The starting design was a 119-residue nanobody modelled against the ribosomal silencing factor RsfS, which it contacted through its CDR1 and CDR3 loops. All structures and binding outcomes described here are computational predictions, not experimental measurements. Residues are numbered sequentially along each chain, not by an antibody scheme.

Target: MNLTQQQRLVIDALEDVKAQDIKVFNTSHMTGLFDRVIIASGASNRQTRSLASSVANKAREHGLSIIAYEGEDSGEWVLVDLGDIVVHCMQPAIRQYYNLEEIWGGKPVRVKLLPQSTQPSLPSYSEDFNDGDFGDE

Starting design: EVQLLESGGGLVQPGGSLRLSCAASGRVYYILAMAWFRQAPGKERELVSEIKSNGDTNYADSVKGRFTISRDNSKNTLYLQMNSLKPEDTAVYYCNAELLSTPKKHDYWGQGTLVTVSS

Here is the predicted structure of the unmutated complex.
């Protein structure tokens, strides 16, 4: 499965769970370890976990290895590392605070998305959000 | 696994300059902060300077105006430009990185590079 096919697979998995604000960045000029960073948002801890689970499940179905799967316990920010693609599933407030685009976002990749997937993520009412530990991060 | 490798230490005369480097290797997803610490013989390890992901910097009072911390994000490399060196700056200098993969912090330390300032 080539990079374009893997990228499509990830986007489809995120859209299956109604991800908001999907962004795709080319990172091959910054590191030799992965070629894409994909960032998407869920409105709650539960949806954010489901976004990551959907990506991981669809990746496994297509024979891709999961290098890392982190952050599921809190659901604020769940990372799925597929090797060539690193996927960040983040609640909007956490995404805004850490601003990963400052680090990874120099070369955006234009991709076809459903209209809902282009919607700017809004800080959510955080009923599920308080299950996580926010710490001093 | 992430590893930090310091370089650039050595022997220098008072008033001289050195530039320390710290290269992070491995799968780095997000650097929350990077810092230089130092430890002189018989003393506690102390913070020298820190640079946060937003670019904010902090310096120990003893090095303000003489040392400059910087980072090259594209290379995951931390630098410390040390000018106007004094014998009191003699120490092993350690690179520290706070990495954040998902709300968990991970602290990594290098092995250290020796800086000796003497005549």
């Amino acid at each position: 499965m080539n990079l374009t096919q893997q990228q499509r697979l990830v986007i489809d998995a995120l859209e299956d769970v109604k991800a908001q604000d999907i962004k795709v960045f080319n990172t091959s000029h910054m590191t030799g370890l992965f070629d894409r960073v994909i960032i998407a948002s869920g409105a709650s801890n539960r949806q954010t976990r489901s976004l990551a689970s959907s990506v991981a499940n669809k990746a496994r179905e297509h024979g891709l290895s999961i290098i890392a799967y982190e952050g599921e316990d809190s659901g604020e920010w769940v990372l799925v590392d597929l090797g060539d693609i690193v996927v960040h599933c983040m609640q909007p407030a956490i995404r805004q605070y850490y601003n990963l685009e400052e680090i990874w976002g120099g070369k955006p990749v234009r991709v076809k998305l459903l209209p809902q997937s282009t919607q700017p993520s809004l800080p959510s009412y955080s009923e599920d959000f308080n299950d996580g530990d926010f710490g001093d991060e | 696994e992430v590893q930090l490798l310091e370089s650039g230490g050595g022997l220098v005369q008072p008033g001289g300059s050195l530039r320390l480097s710290c290269a992070a290797s491995g799968r780095v997803y997000y650097i929350l902060a990077m810092a230089w610490f130092r430890q002189a013989p018989g003393k506690e390890r102390e913070l020298v300077s820190e640079i946060k992901s937003n670019g904010d910097t902090n310096y120990a009072d003893s090095v303000k105006g003489r040392f400059t911390i910087s980072r090259d994000n594209s290379k995951n490399t931390l630098y410390l430009q040390m000018n106007s060196l004094k014998p009191e700056d003699t120490a092993v200098y350690y690179c520290n990185a706070e990495l954040l993969s998902t709300p968990k912090k991970h602290d990594y330390w290098g092995q250290g590079t020796l800086v000796t300032v003497s005549s």

In CDR1, Arg27 formed a salt bridge with RsfS Asp81, lay against RsfS Leu33, and hydrogen-bonded to the target backbone at Leu33 and Gly83. Tyr29 covered the target's strand residues Leu79, Asp81 and Val86, with a hydrogen bond to Asp81 and another, through its backbone, to Trp104. Tyr30 sat among RsfS Trp77, Tyr98, Leu100 and Ile103 and bonded to the Tyr98 backbone.

In CDR3, the nanobody's own Leu100 rested on RsfS Trp77 and Tyr98, and Ser101 hydrogen-bonded to RsfS Glu70. Thr102 met the target's Trp77 and Val78 and bonded to its Gly71 backbone. Each mutant was made from, and compared with, the working design, meaning the best nanobody up to that point.

The first mutant, p.Gly26Tyr/p.Tyr29His/p.Ser53Arg, was strongly disfavored by the calculation. No reliable binding mode emerged. Gly26 had only grazed RsfS Leu33, and Ser53 in CDR2 had no consistent partner, so the clearest stake was Tyr29. Histidine is smaller and more polar and might cover Leu79 and Val86 of RsfS less well, although any of the three replacements could have contributed.

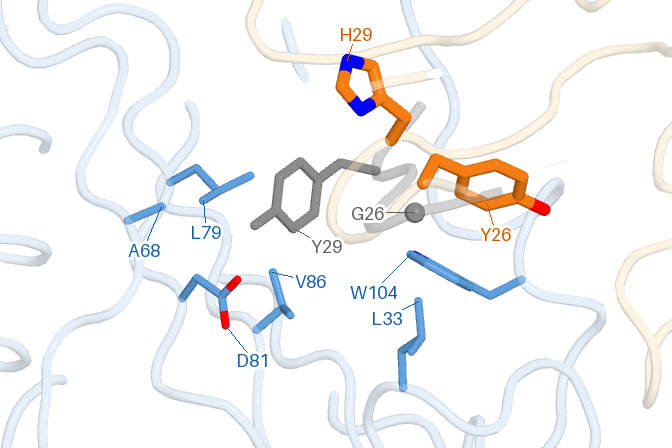
The p.Tyr29His and p.Gly26Tyr sites near RsfS Leu33, Leu79, Asp81 and Val86, with old side chains gray, new ones orange and target residues blue. Throughout, dashed lines are the polar contacts of just the one model drawn; the text goes by what most predictions agree on, which may be fewer bonds.

The combination p.Gly26Asp/p.Tyr29His/p.Leu100Tyr was expected to hurt. Again the nanobody could not be placed with confidence. Besides repeating the histidine, it added a charge to CDR1 and put a larger ring where leucine had met RsfS Trp77 and Tyr98, and these effects could not be separated.

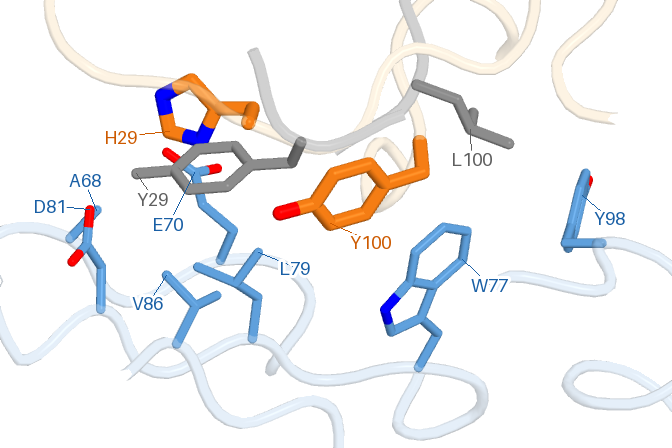
The p.Tyr29His and p.Leu100Tyr replacements beside RsfS Trp77, Leu79, Asp81 and Tyr98.

The calculation weighed heavily against p.Arg27Asn/p.Leu100Ala/p.Ser101Phe. With no dependable complex, the explanation rested on the old contacts. Asparagine lacks the charge to pair with RsfS Asp81, alanine offers little surface to RsfS Trp77 and Tyr98, and phenylalanine has no hydroxyl for RsfS Glu70.

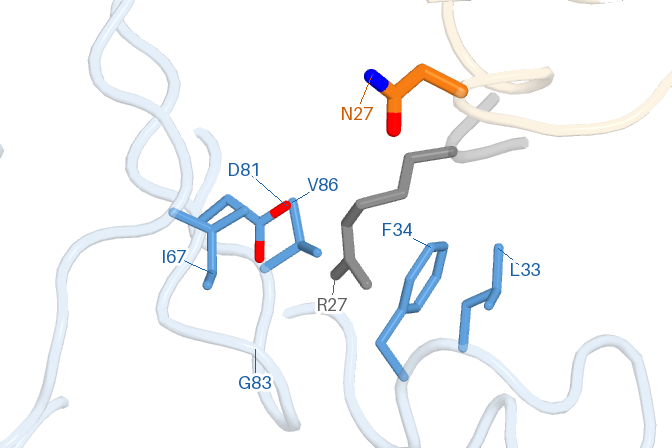
The p.Arg27Asn variant laid onto the earlier pose, near RsfS Leu33, Asp81 and Gly83.

On its own, p.Tyr29Asn was expected to hurt badly. The model no longer settled on a binding mode. Asparagine can form hydrogen bonds but is short and polar, which suggested that the target's Leu79, Asp81 and Val86 patch needed the reach and broad face of tyrosine.

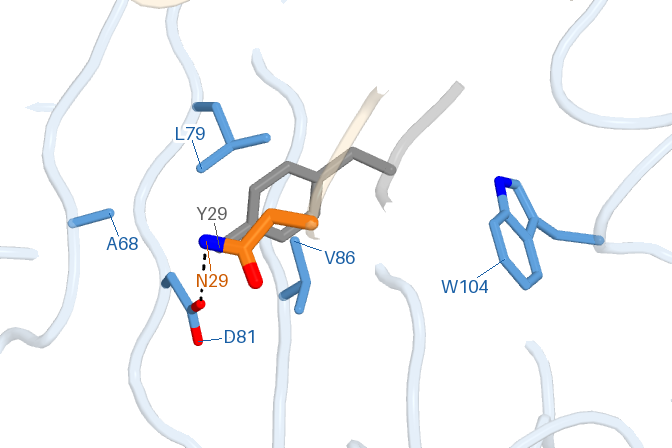
The p.Tyr29Asn replacement opposite RsfS Leu79, Asp81 and Val86.

At the same position, p.Tyr29Met was disfavored by the calculation. Its placement was also uncertain. Methionine could suit RsfS Leu79 and Val86, but has neither a flat ring nor a hydroxyl for Asp81. Taken with the asparagine result, this implied that tyrosine served by combining nonpolar coverage with a hydrogen bond.

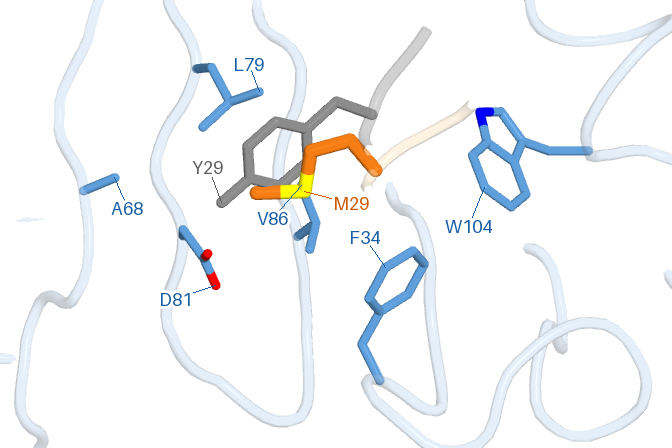
The p.Tyr29Met replacement with RsfS Leu79, Asp81, Val86 and Trp104.

In CDR3, p.Ser101Arg/p.Pro103Gly was favored by the calculation. Arg101 turned the hydrogen bond with RsfS Glu70 into a salt bridge. Pro103 had brushed the target's Ser74, Glu76 and Trp77, while Gly103 brushed its Trp77 and Tyr98. Charge pairing and a more flexible loop were both plausible causes. This mutant became the working design.

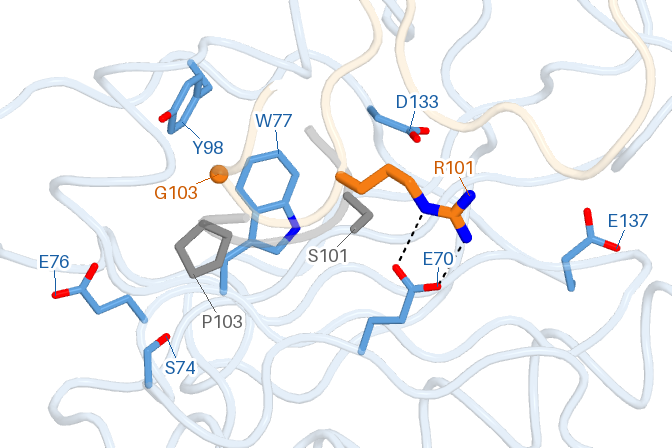
The p.Ser101Arg and p.Pro103Gly sites near RsfS Glu70, Glu76, Trp77 and Tyr98.

A large penalty was predicted for p.Tyr29Arg/p.Tyr30Phe. No trustworthy complex was obtained. Arginine might have paired with RsfS Asp81, but it also brought charge to the nonpolar Leu79 and Val86 that Tyr29 had covered. Tyr30, by now resting only on RsfS Ile103, lost just its hydroxyl, so position 29 was the likelier cause.

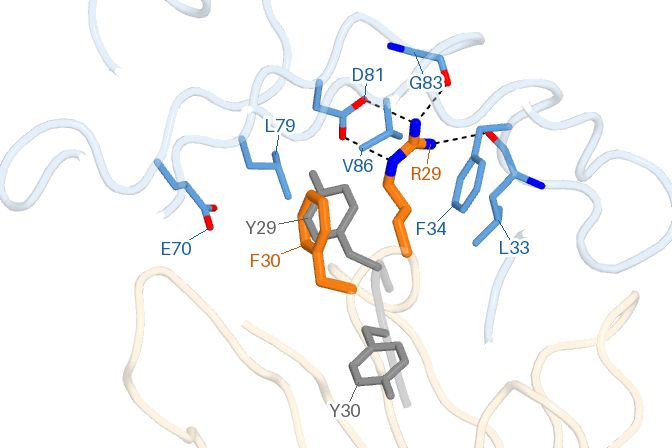
The p.Tyr29Arg and p.Tyr30Phe replacements with RsfS Leu33, Leu79, Asp81 and Val86.

The mutant p.Tyr30Ile/p.Met34Ser/p.Thr102Leu was expected to help. Where Tyr30 had met RsfS Ile103, Ile30 nestled against the target's Trp77, Leu100 and Trp104, a nonpolar group suited to a branched hydrocarbon. Leu102 kept threonine's contacts with RsfS Glu70 and Trp77 but not those with Gly71 and Leu79. Neither residue at position 34 engaged the target consistently. No single replacement could be credited, and all three entered the working design.

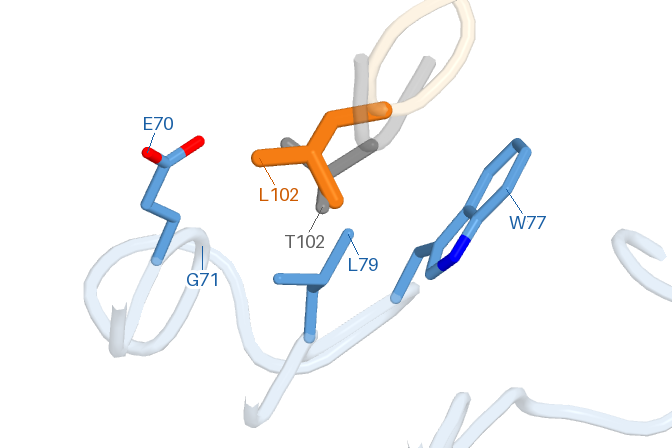
The p.Thr102Leu replacement among RsfS Glu70, Gly71, Trp77 and Leu79.

The reversion p.Arg101Ser was expected to hurt. The salt bridge to RsfS Glu70 disappeared, serine found no lasting partner, and the nanobody shifted. Its Leu32 gained contact with RsfS Trp77 and Tyr98, and its Ser53 with Tyr98. However, Ile30 left RsfS Trp104, framework Asn73 left RsfS Met30, and the nanobody's Leu100 left RsfS Tyr98. This single replacement suggested that the charge pair helped hold the whole interface in position.

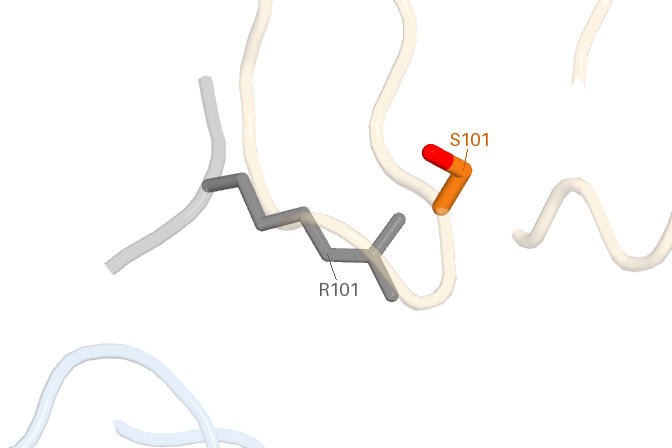
The p.Arg101Ser site, with the old binder laid onto the new pose and no target residue close enough to draw.

The calculation disfavored p.Val28Ile/p.Leu32Pro. Val28 had skimmed RsfS Leu33 and Phe34, and isoleucine made firmer contact with Leu33, while proline gave up Leu32's light touch on RsfS Ile103. Tyr29 gained a backbone hydrogen bond to RsfS Trp104, but Ile30 lost the target's Trp77 and Trp104, and the nanobody's Leu100 lost Trp77 too. Proline may have distorted CDR1, though it was not tested alone.

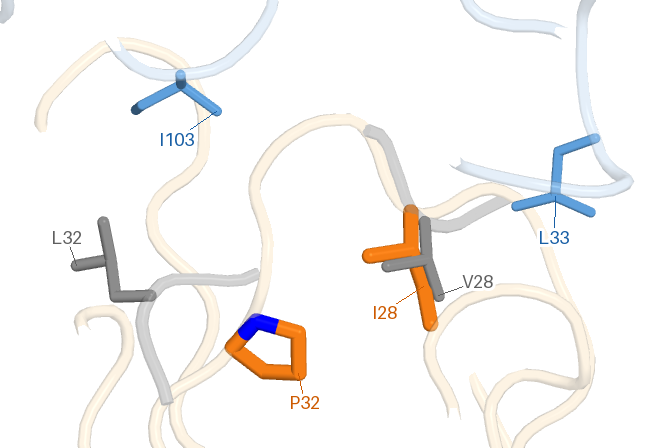
The p.Val28Ile and p.Leu32Pro replacements beside RsfS Leu33 and Ile103.

The triple mutant p.Val28Leu/p.Ile30Pro/p.Gly103Leu was expected to hurt considerably. Leu28 only skimmed RsfS Phe34 and Trp104, and Pro30 kept the target's Trp77 and Leu100 but lost Trp104. Gly103 had by now acquired a backbone hydrogen bond to RsfS Tyr98, whereas Leu103 merely grazed RsfS Ser74. The nanobody moved, bringing Leu32 onto RsfS Tyr98 while separating Arg27 from RsfS Ile67 and Asn73 from RsfS Met30. Altered backbone preferences in both loops may have been responsible.

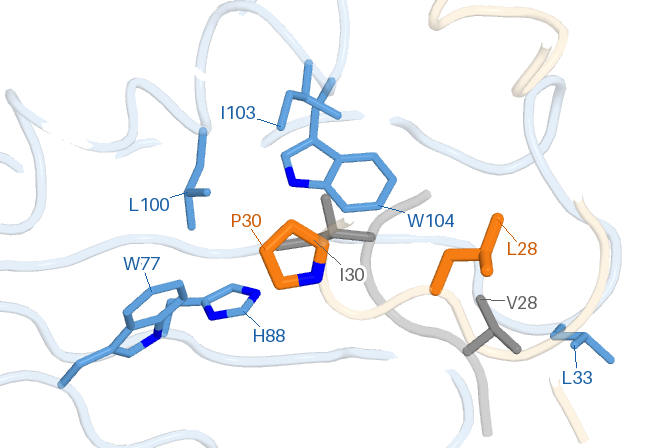
The p.Ile30Pro and p.Val28Leu replacements with RsfS Leu33, Trp77, Leu100 and Trp104.

Next, p.Arg27Val/p.Ile30Glu was sharply disfavored by the calculation. It yielded no convincing binding mode. Valine could not reproduce arginine's salt bridge to RsfS Asp81 or its bonds to the target backbone. Glutamate put a charge where isoleucine had met the target's nonpolar Trp77, Leu100 and Trp104. Either change might have been enough.

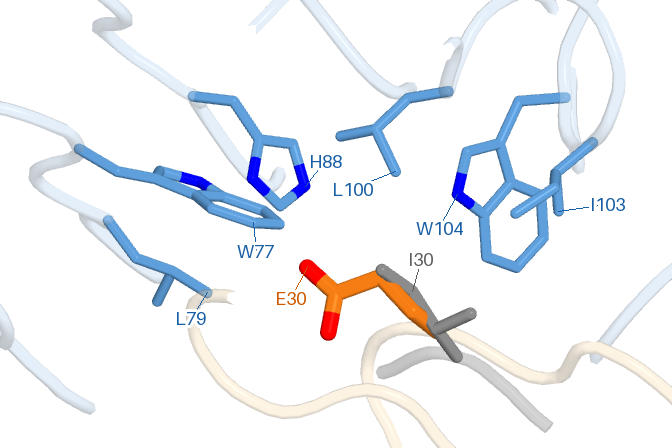
The p.Ile30Glu replacement facing RsfS Trp77, Leu100, Ile103 and Trp104.

The pair p.Leu102Glu/p.Gly103Phe was expected to hurt. Leu102 had lain against RsfS Glu70 and Trp77, and its replacement placed a negative charge close to that of Glu70. Phe103 kept the backbone bond to RsfS Tyr98 and added contacts with the target's Glu76 and Trp77, so repulsion at position 102 was the more evident explanation.

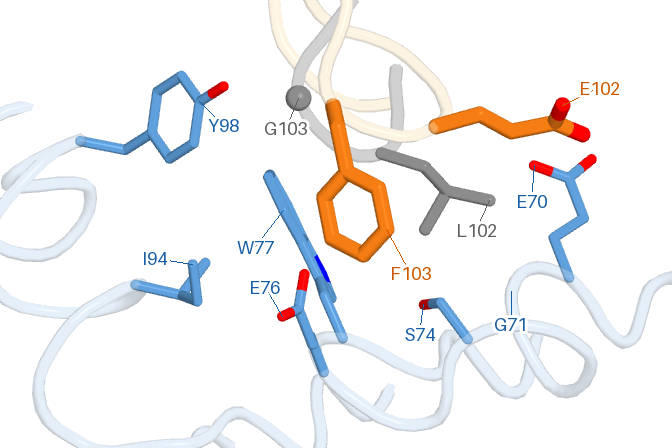
The p.Leu102Glu and p.Gly103Phe replacements near RsfS Glu70, Glu76, Trp77 and Tyr98.

For p.Leu32Ala/p.Arg101Ser, the calculation was strongly unfavorable. The salt bridge to RsfS Glu70 vanished again, alanine lost leucine's marginal contact with RsfS Ile103, and Arg27 parted from RsfS Ile67. The penalty exceeded that of p.Arg101Ser alone, implying a role for Leu32 that its sparse contacts in the working design did not explain.

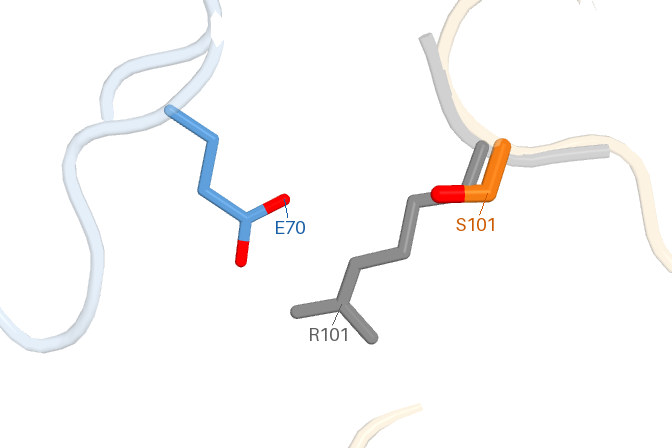
The p.Arg101Ser replacement opposite RsfS Glu70.

The mutant p.Arg27Ile/p.Arg101Thr was also heavily disfavored. The nanobody could not be positioned reliably. It had lost both arginines that paired with the target's acids, Asp81 and Glu70, and short, uncharged side chains presumably could not stand in for them.

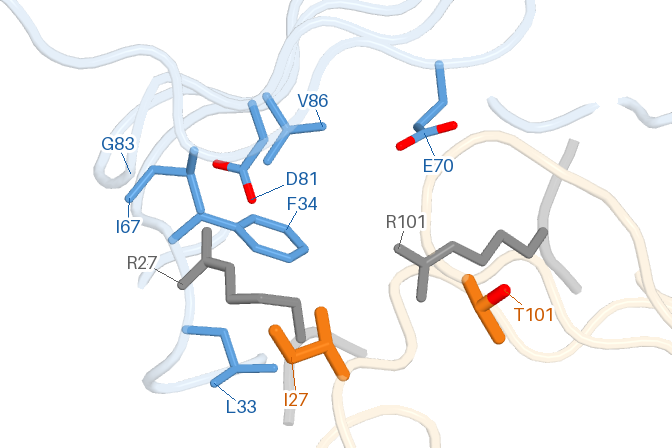
The p.Arg27Ile and p.Arg101Thr replacements with RsfS Leu33, Glu70, Asp81 and Gly83.

The single replacement p.Val28Phe was favored by the calculation. Where valine had only skimmed RsfS Leu33 and Phe34, the ring settled against Leu33, and neighboring Arg27 traded its contact with RsfS Ile67 for one with Leu33. Fuller coverage of this nonpolar loop residue probably supplied the gain. Ile28 had reached it too, but alongside Pro32, which obscured its effect. Phe28 joined the working design.

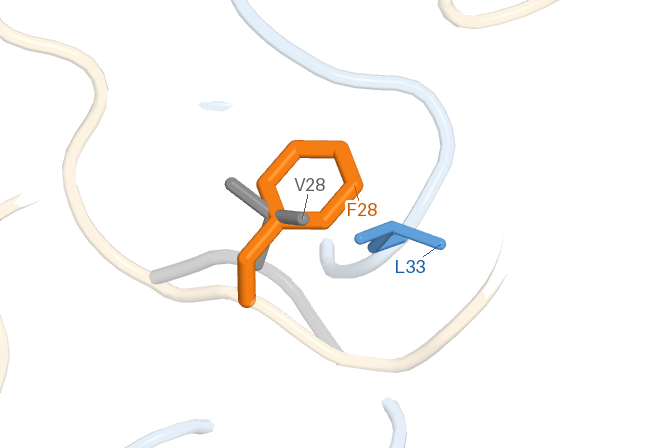
The p.Val28Phe replacement beside RsfS Leu33.

In CDR2, p.Asn54Asp was expected to make little difference. Neither residue had a consistent partner on RsfS, so the new charge apparently had nothing to act on. The working design kept asparagine.

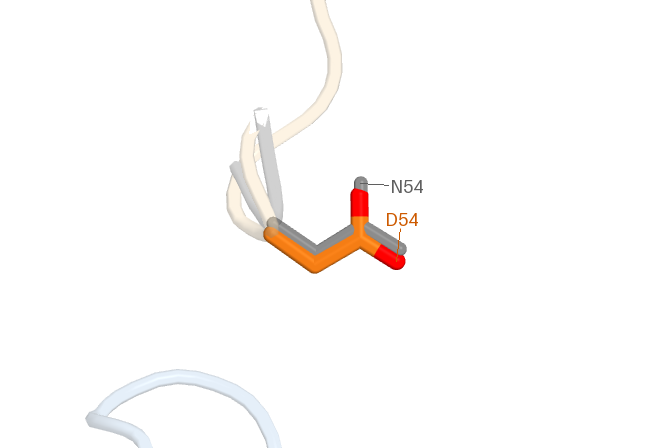
The p.Asn54Asp site, with no target residue near enough to be shown.

The mutant p.Leu100Phe/p.Arg101Tyr was expected to hurt severely. Phe100 kept RsfS Trp77 but lost Tyr98, and Tyr101 offered nothing in place of the salt bridge to RsfS Glu70. The nanobody shifted, so that Leu32 met the target's Trp77 and Tyr98 and Ser53 bonded to the Tyr98 backbone. Meanwhile Phe28 left RsfS Leu33, Leu102 left RsfS Trp77, and Asn73 lost its backbone bond to RsfS Gly32. The movement resembled that of p.Arg101Ser, pointing to the missing charge, although Phe100 may have contributed.

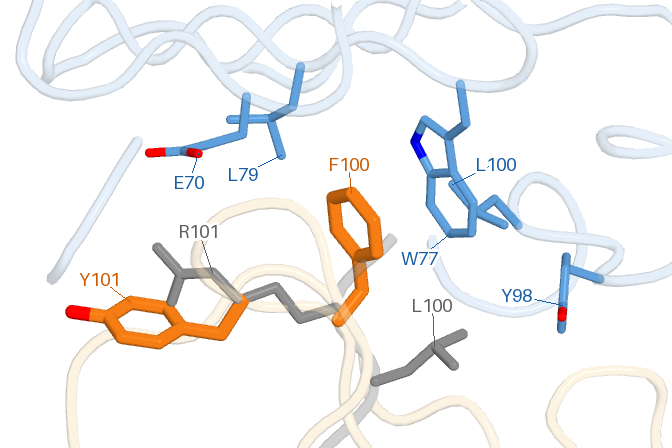
The p.Leu100Phe and p.Arg101Tyr replacements near RsfS Glu70, Trp77, Leu79 and Tyr98.

The best design overall carried p.Val28Phe/p.Tyr30Ile/p.Met34Ser/p.Ser101Arg/p.Thr102Leu/p.Pro103Gly. It was strongly favored over the starting design, and its interface was predicted with confidence.

Final design: EVQLLESGGGLVQPGGSLRLSCAASGRFYIILASAWFRQAPGKERELVSEIKSNGDTNYADSVKGRFTISRDNSKNTLYLQMNSLKPEDTAVYYCNAELLRLGKKHDYWGQGTLVTVSS

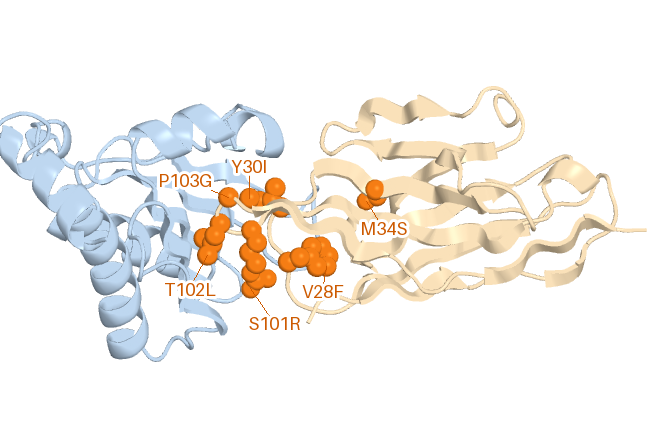
The whole final complex, with RsfS pale blue, the nanobody pale orange and side chains that differ from the start as orange spheres.

Against RsfS, the predictions favored nonpolar contacts flanked by two salt bridges, from Arg27 to the target's Asp81 and from Arg101 to its Glu70. Only the second arginine was tested in isolation. In CDR1, they favored phenylalanine at 28 against RsfS Leu33, and tyrosine at 29 to cover RsfS Leu79 and Val86 while bonding to Asp81. A branched nonpolar residue at 30 suited the target's Trp77, Leu100, Ile103 and Trp104.

In CDR3, the favored design set leucines at 100 and 102 against RsfS Trp77, with Gly103 bonding through its backbone to RsfS Tyr98. Framework Asn73 and Asn76 added hydrogen bonds to the target loop from His29 to Gly32, though neither was varied.

The calculations argued most clearly against replacing Tyr29 or removing the charge at 101. On the weaker evidence of combined replacements, they also discouraged losing Arg27, shortening Leu32, placing proline at 30 or 32, and putting an acid at 30 or 102, where it would face nonpolar residues or the target's own negative charge.